Binder designs against a NarL/FixJ family response regulator

The binder covers a largely nonpolar surface formed by helices and neighboring loops of a DNA-binding NarL/FixJ family response regulator from Longispora fulva. Leucine, isoleucine, valine and tyrosine side chains line this patch, with charged residues and exposed backbone alongside. The binder is a 79-residue, three-helix miniprotein.

Target sequence: MIRVMVVDDHPMWRDGVARDLAAAGYDVVATCGEGRQAVRIAPAVRPQVAVLDLQLPDLSGVDVVRGLVAADPEIRILMLSAVDERQAVLDAVKAGALGYLLKSAHTEEFLAAVRATAAGEAVFSPGLAALILGEYRQIPAGGPQLTDRETEVLRFVAKGLSYRQIAERLVLSHRTVQNHVQNTLTKLQLHNRVELVRYAIENDLYD

Starting binder sequence: SPEEEELEYRIELLIKTFRKLLNVLKANEELSEKDRETVRKNEAKFRAFMENDEMTTEERFKVITQLAAALIVIWLRSQ

At the start, binder helix 1 lies along the target stretch from Ile132 to Pro140. Helix 3 shares that stretch and extends to target Val93 and Lys94, while helix 2 makes a salt bridge to target Glu74. All structures and binding changes here are computed rather than measured. Replacements are always in the binder, and each design is made from the baseline, the best design so far.

The first design changes leucine 13 to methionine and leucine 14 to lysine, and I'd call the pair a predicted loser for binding. In helix 1, Leu14 rests against target Ile132 and Leu133, while Leu13 only grazes Leu133. The variant cannot be placed reliably on the target. A charge beside that nonpolar patch is a plausible cause, although the replacements are not separated.

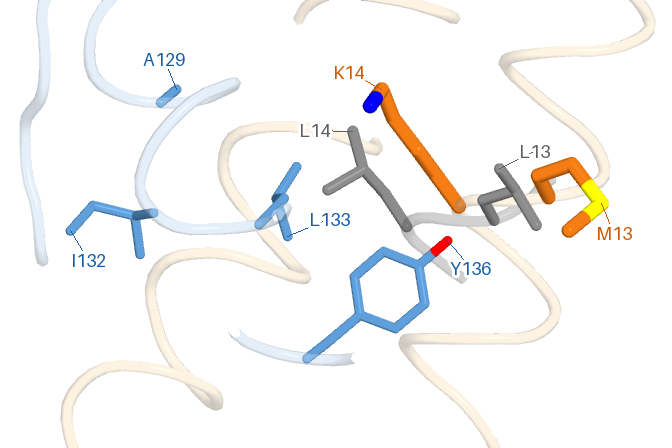
Leucine 14 to lysine and leucine 13 to methionine near target Ile132 and Leu133, with old side chains gray, new ones orange and target residues blue. Each close-up shows one of several predicted models, with close polar atoms joined by dashes; the text counts only contacts that most of the models share.

The next design combines arginine 10 to tyrosine, lysine 20 to glutamate, leucine 21 to glutamate and leucine 76 to histidine. Predicted affinity class: compromised. In the baseline, binder Lys20 hydrogen bonds to the backbone of target Tyr136 and Ile139, Leu21 meets target Ile139, and Leu76 meets target Leu90 and Lys94. Binder Arg10 is peripheral. No dependable complex emerges. Glutamate cannot donate lysine's hydrogen bonds, which may contribute, as may the loss of the leucines.

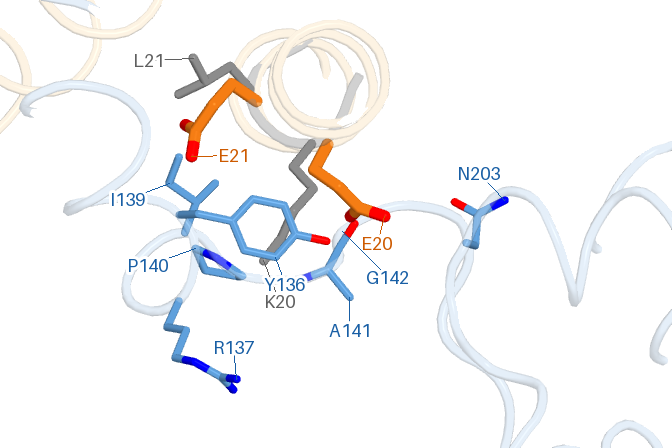
Lysine 20 to glutamate and leucine 21 to glutamate, laid onto the baseline pose near target Tyr136 and Ile139.

With alanine 69 to leucine, isoleucine 72 to methionine and arginine 77 to asparagine, modeling suggests a large gain in affinity. All three sit in helix 3. Where Ala69 hardly reaches the target, Leu69 settles against its Ala122, Phe124, Ala129 and Ile132. Met72 keeps isoleucine's contacts with target Ile132 and Glu135 and adds Leu133, Tyr136 and Ile139. Arg77 leans on target Lys94, whereas Asn77 hydrogen bonds to the backbone of Lys94 and Ala95. The binder shifts, giving up some helix 1 contacts. Fuller nonpolar packing probably helps, but the credit belongs to the set, which becomes the baseline.

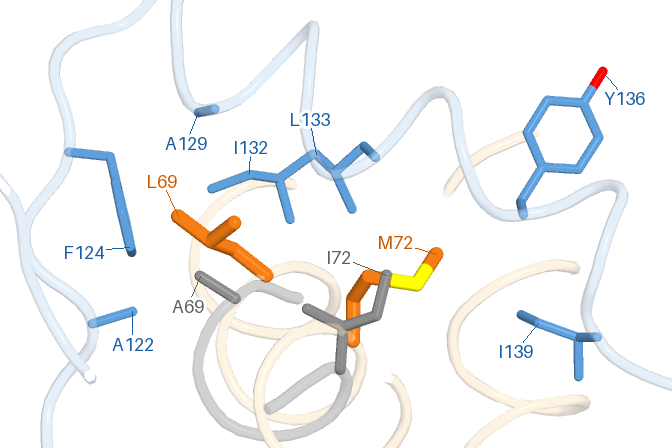
Isoleucine 72 to methionine and alanine 69 to leucine, with target Phe124, Ile132 and Tyr136.

Changing threonine 17 to isoleucine and lysine 34 to arginine seems to help predicted binding. In helix 1, Ile17 lies against target Tyr136, which threonine only brushes, and a nonpolar side chain should suit that ring. In helix 2, Arg34 bonds to the target loop backbone much as lysine does and adds a salt bridge to target Glu74, despite the like charge of target Arg76 nearby. Both replacements carry forward.

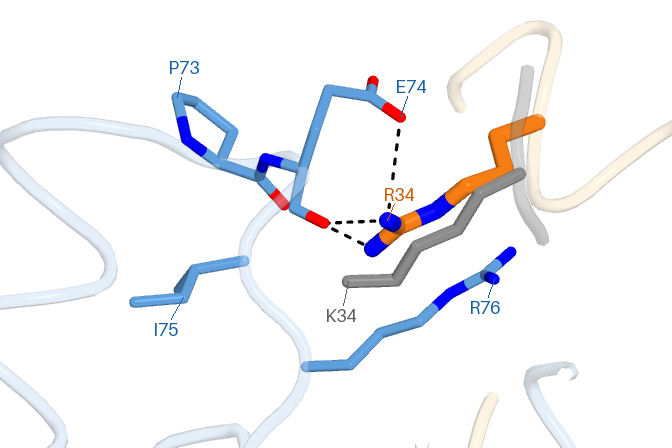
Lysine 34 to arginine beside target Pro73, Glu74, Ile75 and Arg76.

Next come leucine 69 to tryptophan, valine 73 to tryptophan, leucine 76 to tyrosine and asparagine 77 to isoleucine. Relative to the baseline, they are predicted to strongly disfavor complex formation. The aromatics find new hydrogen bonds, to target Val123, Ala97 and Glu135 respectively. However, Ile77 loses the bond to target Lys94, the binder shifts, and its Arg34 loses its backbone bonds. So much bulk on helix 3 may keep the binder from seating well.

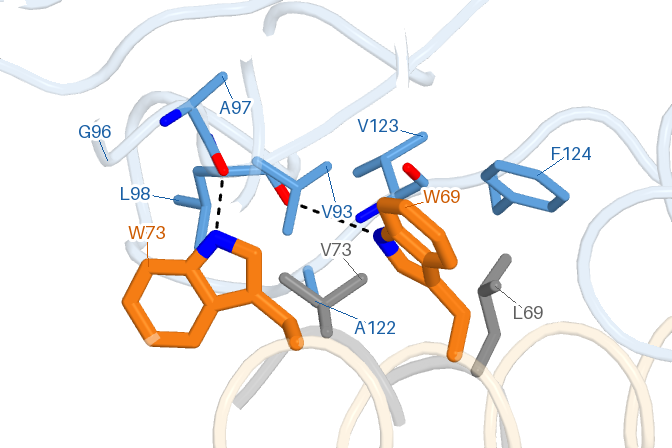
Leucine 69 to tryptophan and valine 73 to tryptophan, with target Val93, Ala97, Val123 and Phe124.

I'd call the combination of leucine 14 to tyrosine, isoleucine 17 to valine and alanine 68 to tyrosine a loser for modeled binding. Both tyrosines turn marginal contact with target Leu133 into closer packing, and Tyr68 bonds to the backbone of target Ala129 and Leu133. Val17 still meets target Tyr136, but binder Met72 loses Leu133. The contacts do not clearly explain the decline.

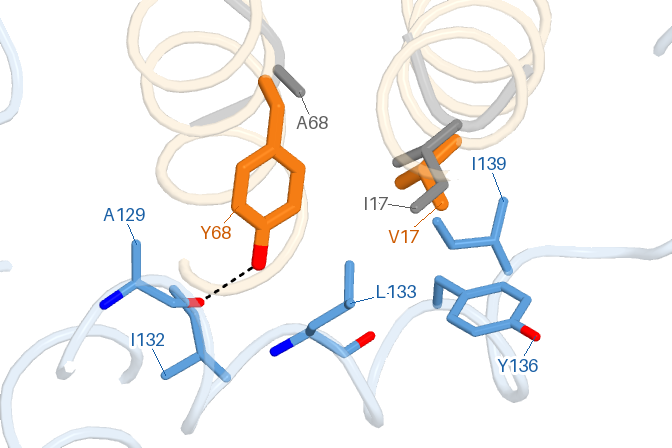
Alanine 68 to tyrosine and isoleucine 17 to valine near target Ala129, Leu133 and Tyr136.

Predicted affinity class for leucine 76 to tyrosine alone: severely compromised. Leucine, near the end of helix 3, spans target Val93, Lys94 and Glu135. Tyrosine keeps Val93 and reaches target Leu90, but leaves Lys94 and Glu135. The long, flat ring apparently bridges the two target helices less well, and it could account for much of the earlier loss that included it.

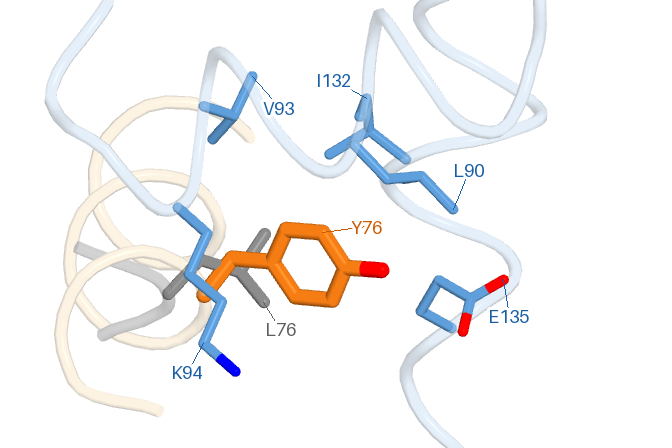
Leucine 76 to tyrosine among target Leu90, Val93, Lys94 and Glu135.

Modeling suggests that, on changing leucine 21 to alanine, the binder gains affinity. This helix 1 position gives up most of its contact with target Ile139. Binder Met72 now reaches Ile139 at the expense of target Ile132, and binder Leu14 and Ile17 close on target Leu133. The smaller side chain may let its neighbors settle. Ala21 joins the baseline.

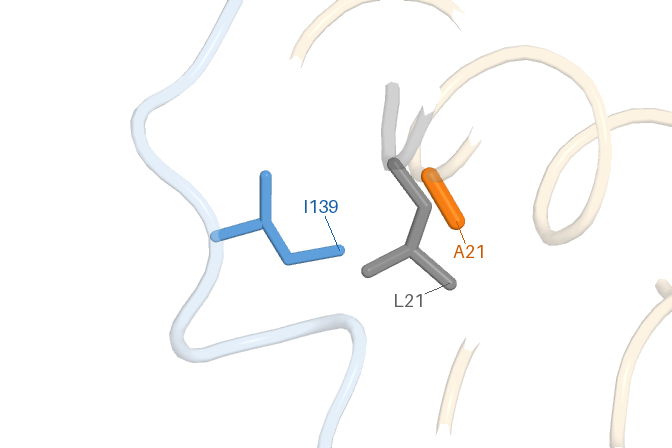
Leucine 21 to alanine beside target Ile139.

Changing asparagine 23 to arginine and methionine 50 to arginine seems to do nothing to predicted binding. Asn23 skims target Tyr199, while Arg23 bonds to the backbone of target Pro140. Position 50, in helix 2, has no lasting target contact in either form. The added bond brings no evident net benefit, and the baseline stays.

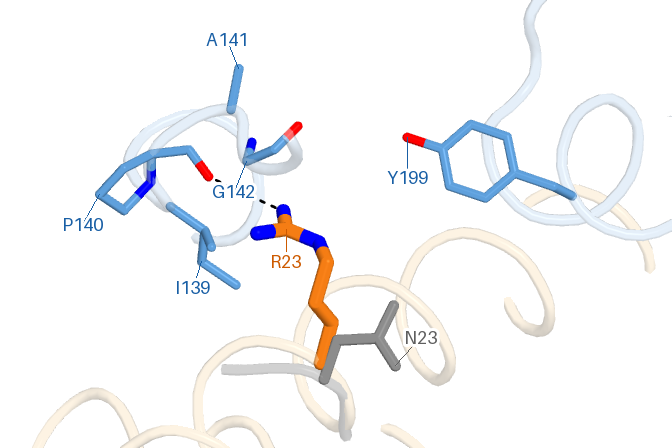
Asparagine 23 to arginine near target Pro140, Gly142 and Tyr199.

Relative to the baseline, asparagine 42 to lysine seems to leave modeled complex formation unaffected. Neither side chain engages the target consistently from this helix 2 position. Binder Gln66 loses its bond to the backbone of target Ala122, without apparent cost. The replacement is not kept.

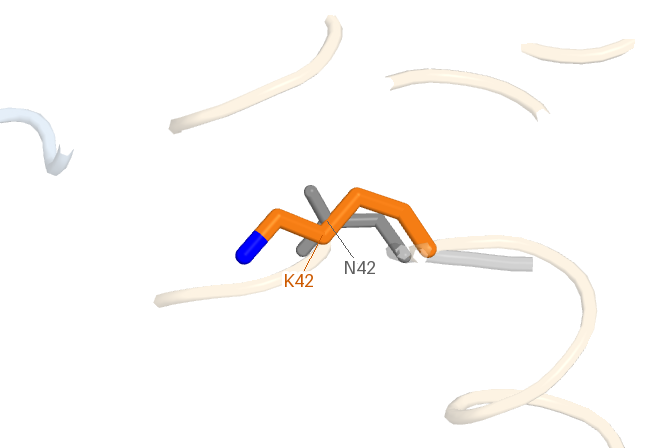
Asparagine 42 to lysine, with no target residue close enough to draw.

Another design changes lysine 20 to tryptophan, alanine 27 to histidine, alanine 68 to valine and leucine 69 to tryptophan. I'd call it a heavy loser for predicted binding. The binder adopts a different pose. Trp20 leaves target Tyr136 and Ile139 for Ala158, Val197 and Ile201. Trp69 keeps target Phe124 and Ile132 but trades Ala122, Ala129 and Leu133 for Leu90 and Leu131. Val68 meets target Ile132, and position 27 stays clear. The large rings may not fit the original arrangement.

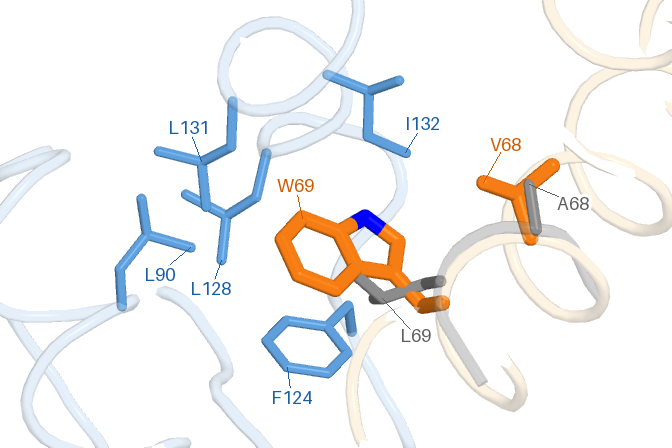
Leucine 69 to tryptophan and alanine 68 to valine near target Phe124 and Ile132, with the old binder laid onto the new pose.

Predicted affinity class for arginine 19 to tyrosine, valine 24 to serine, leucine 69 to asparagine and leucine 76 to arginine: severely compromised. These remove the Arg19 salt bridge to target Glu202, the valine against target Ile139, and both leucines on the binding face of helix 3. The variant has no trustworthy placement. Polar groups are costly to bury against nonpolar surface, which is a likely explanation.

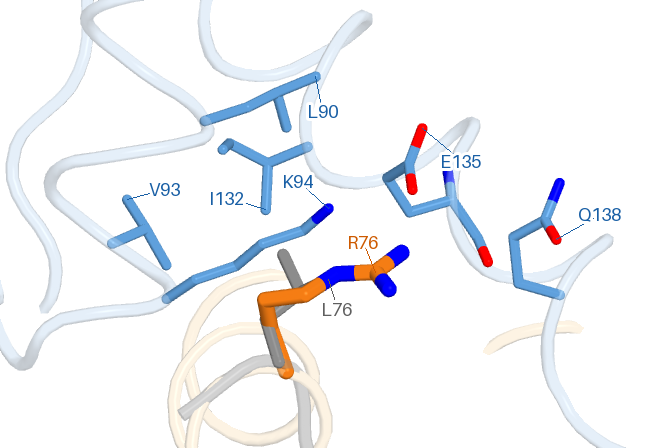
Leucine 76 to arginine, laid onto the baseline pose near target Val93, Lys94 and Glu135.

With alanine 21 to valine and methionine 72 to glutamine, modeling suggests a large loss of affinity. Val21 regains contact with target Ile139, while Gln72 exchanges Ile139 for target Ile132, and binder Leu69 loses target Phe124. This partly reverses the rearrangement seen with Ala21. Either the added bulk at 21 or the polar amide at 72 could be responsible.

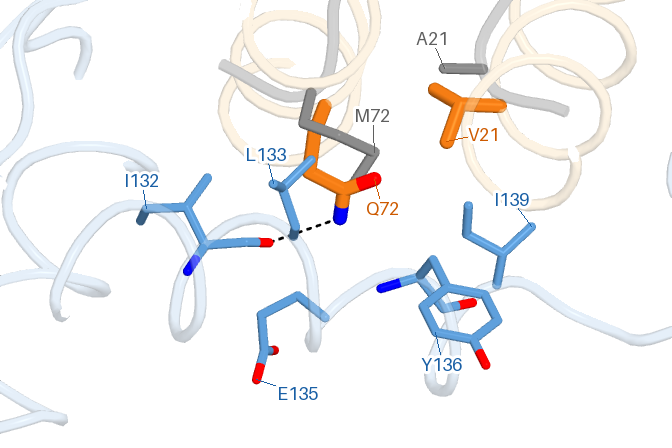
Methionine 72 to glutamine and alanine 21 to valine, with target Ile132, Tyr136 and Ile139.

Changing lysine 20 to arginine and methionine 72 to phenylalanine seems to hurt predicted binding badly. Both original residues engage target Tyr136 and Ile139, lysine with backbone hydrogen bonds and methionine through packing. The new complex is too uncertain to read. Arginine preserves the charge, so the rigid ring is the likelier suspect, but this pair cannot settle the question.

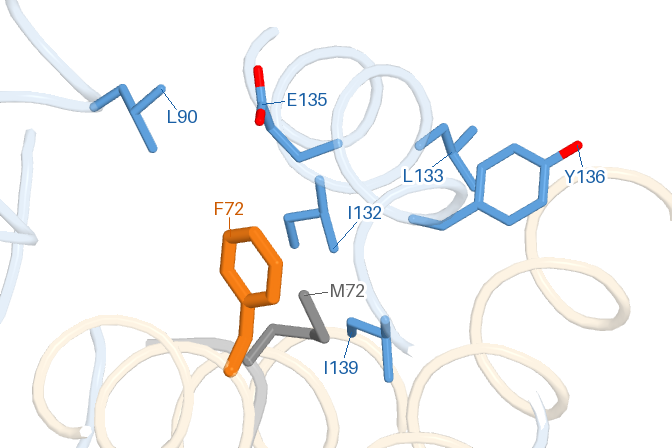
Methionine 72 to phenylalanine near target Leu90, Ile132, Tyr136 and Ile139.

Relative to the baseline, leucine 14 to asparagine, lysine 20 to arginine, asparagine 23 to arginine and alanine 70 to serine together seem to favor modeled complex formation. Arg20 trades lysine's backbone bonds for packing along target Tyr136, Ile139 and Ala141. Arg23, replacing a residue with little contact, bonds to the backbone of target Pro140 and Gly142. Asn14 loosens contact with target Leu133, and Ser70 just reaches target Ala122. Long arginines plausibly suit the exposed loop, though no replacement is isolated. All four carry forward.

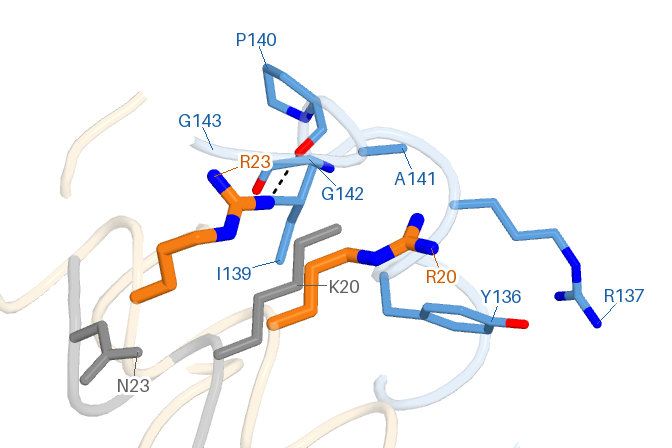
Lysine 20 to arginine and asparagine 23 to arginine along target Tyr136, Ile139, Pro140 and Gly142.

On this baseline, I'd call methionine 72 to phenylalanine alone a predicted loser for binding. The ring keeps methionine's contacts with target Glu135, Tyr136 and Ile139 and adds Ile132 and Leu133. Along binder helix 3, however, Leu69 loses target Ile132, Leu76 loses target Glu135, and Asn77 loses its bond to target Lys94. Flexible methionine seems to fill the site with less disturbance to its neighbors.

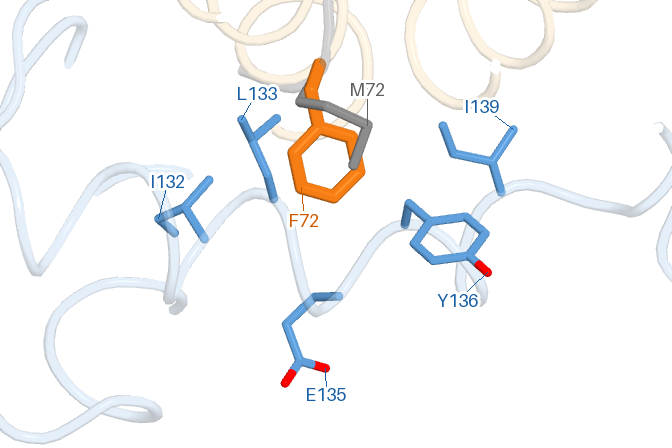
Methionine 72 to phenylalanine among target Ile132, Leu133, Glu135, Tyr136 and Ile139.

Predicted affinity class for leucine 69 to alanine with leucine 76 to tyrosine: severely compromised. Ala69 retains target Phe124 but loses Ala129, Ile132 and Leu133. Tyr76 touches the same residues as leucine, yet binder Asn77 loses its bond to target Lys94. An underfilled site at 69 probably contributes, although Tyr76 alone is already costly on an earlier baseline.

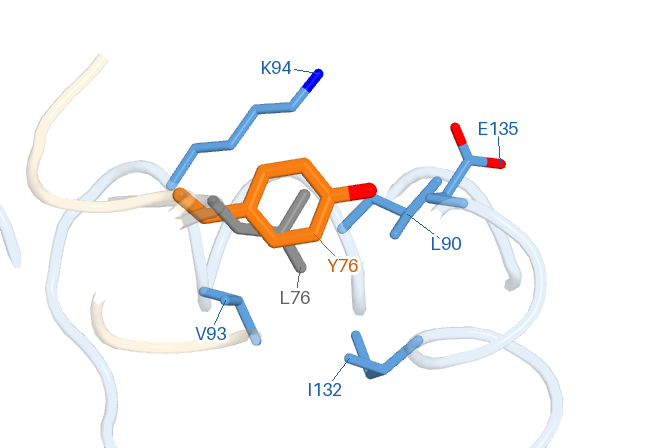
Leucine 76 to tyrosine beside target Val93, Lys94, Ile132 and Glu135.

The best design overall carries Asn14, Ile17, Arg20, Ala21, Arg23, Arg34, Leu69, Ser70, Met72 and Asn77. It is predicted to bind far better than the starting binder, with a confidently modeled interface.

Final binder sequence: SPEEEELEYRIELNIKIFRRALRVLKANEELSERDRETVRKNEAKFRAFMENDEMTTEERFKVITQLALSLMVIWLNSQ

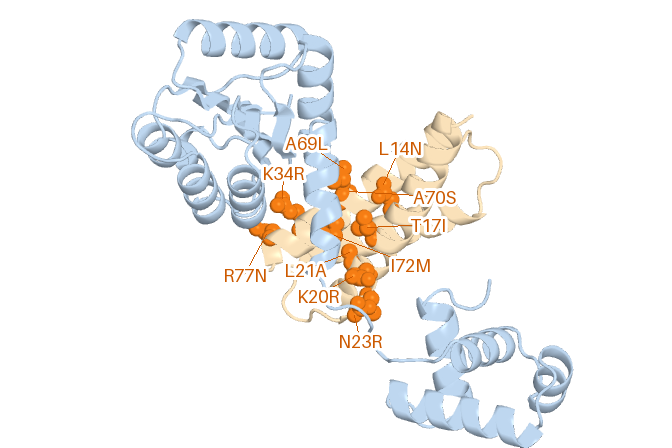
The final complex, with the target pale blue, the binder pale orange and side chains that differ from the start as orange spheres.

Against this target, the predictions favor a helix 3 face of medium-sized nonpolar side chains. Binder Leu69 covers target Phe124, Ala129, Ile132 and Leu133, Met72 lies along target Glu135, Tyr136 and Ile139, and Val73 and Leu76 gather around target Val93. On helix 1, they favor a small residue at 21, with nonpolar Ile17 against target Tyr136. Around this core, the favored designs offer hydrogen bond donors to the target backbone from binder Arg23, Arg34 and Asn77, while Arg20 lies along the target loop. The preferences for Ala21, Met72 and Leu76 rest on single replacements, and the others are inferred from combinations.

The predictions disfavor phenylalanine at binder position 72 and tyrosine at 76. With less certainty about the individual cause, they also disfavor tryptophan at 20, 69 or 73, alanine at 69, and polar or charged side chains at 69, 72 and 76. A larger side chain often adds contacts of its own while costing its neighbors theirs, so the predictions favor residues that fill their site and leave the rest of the binder seated.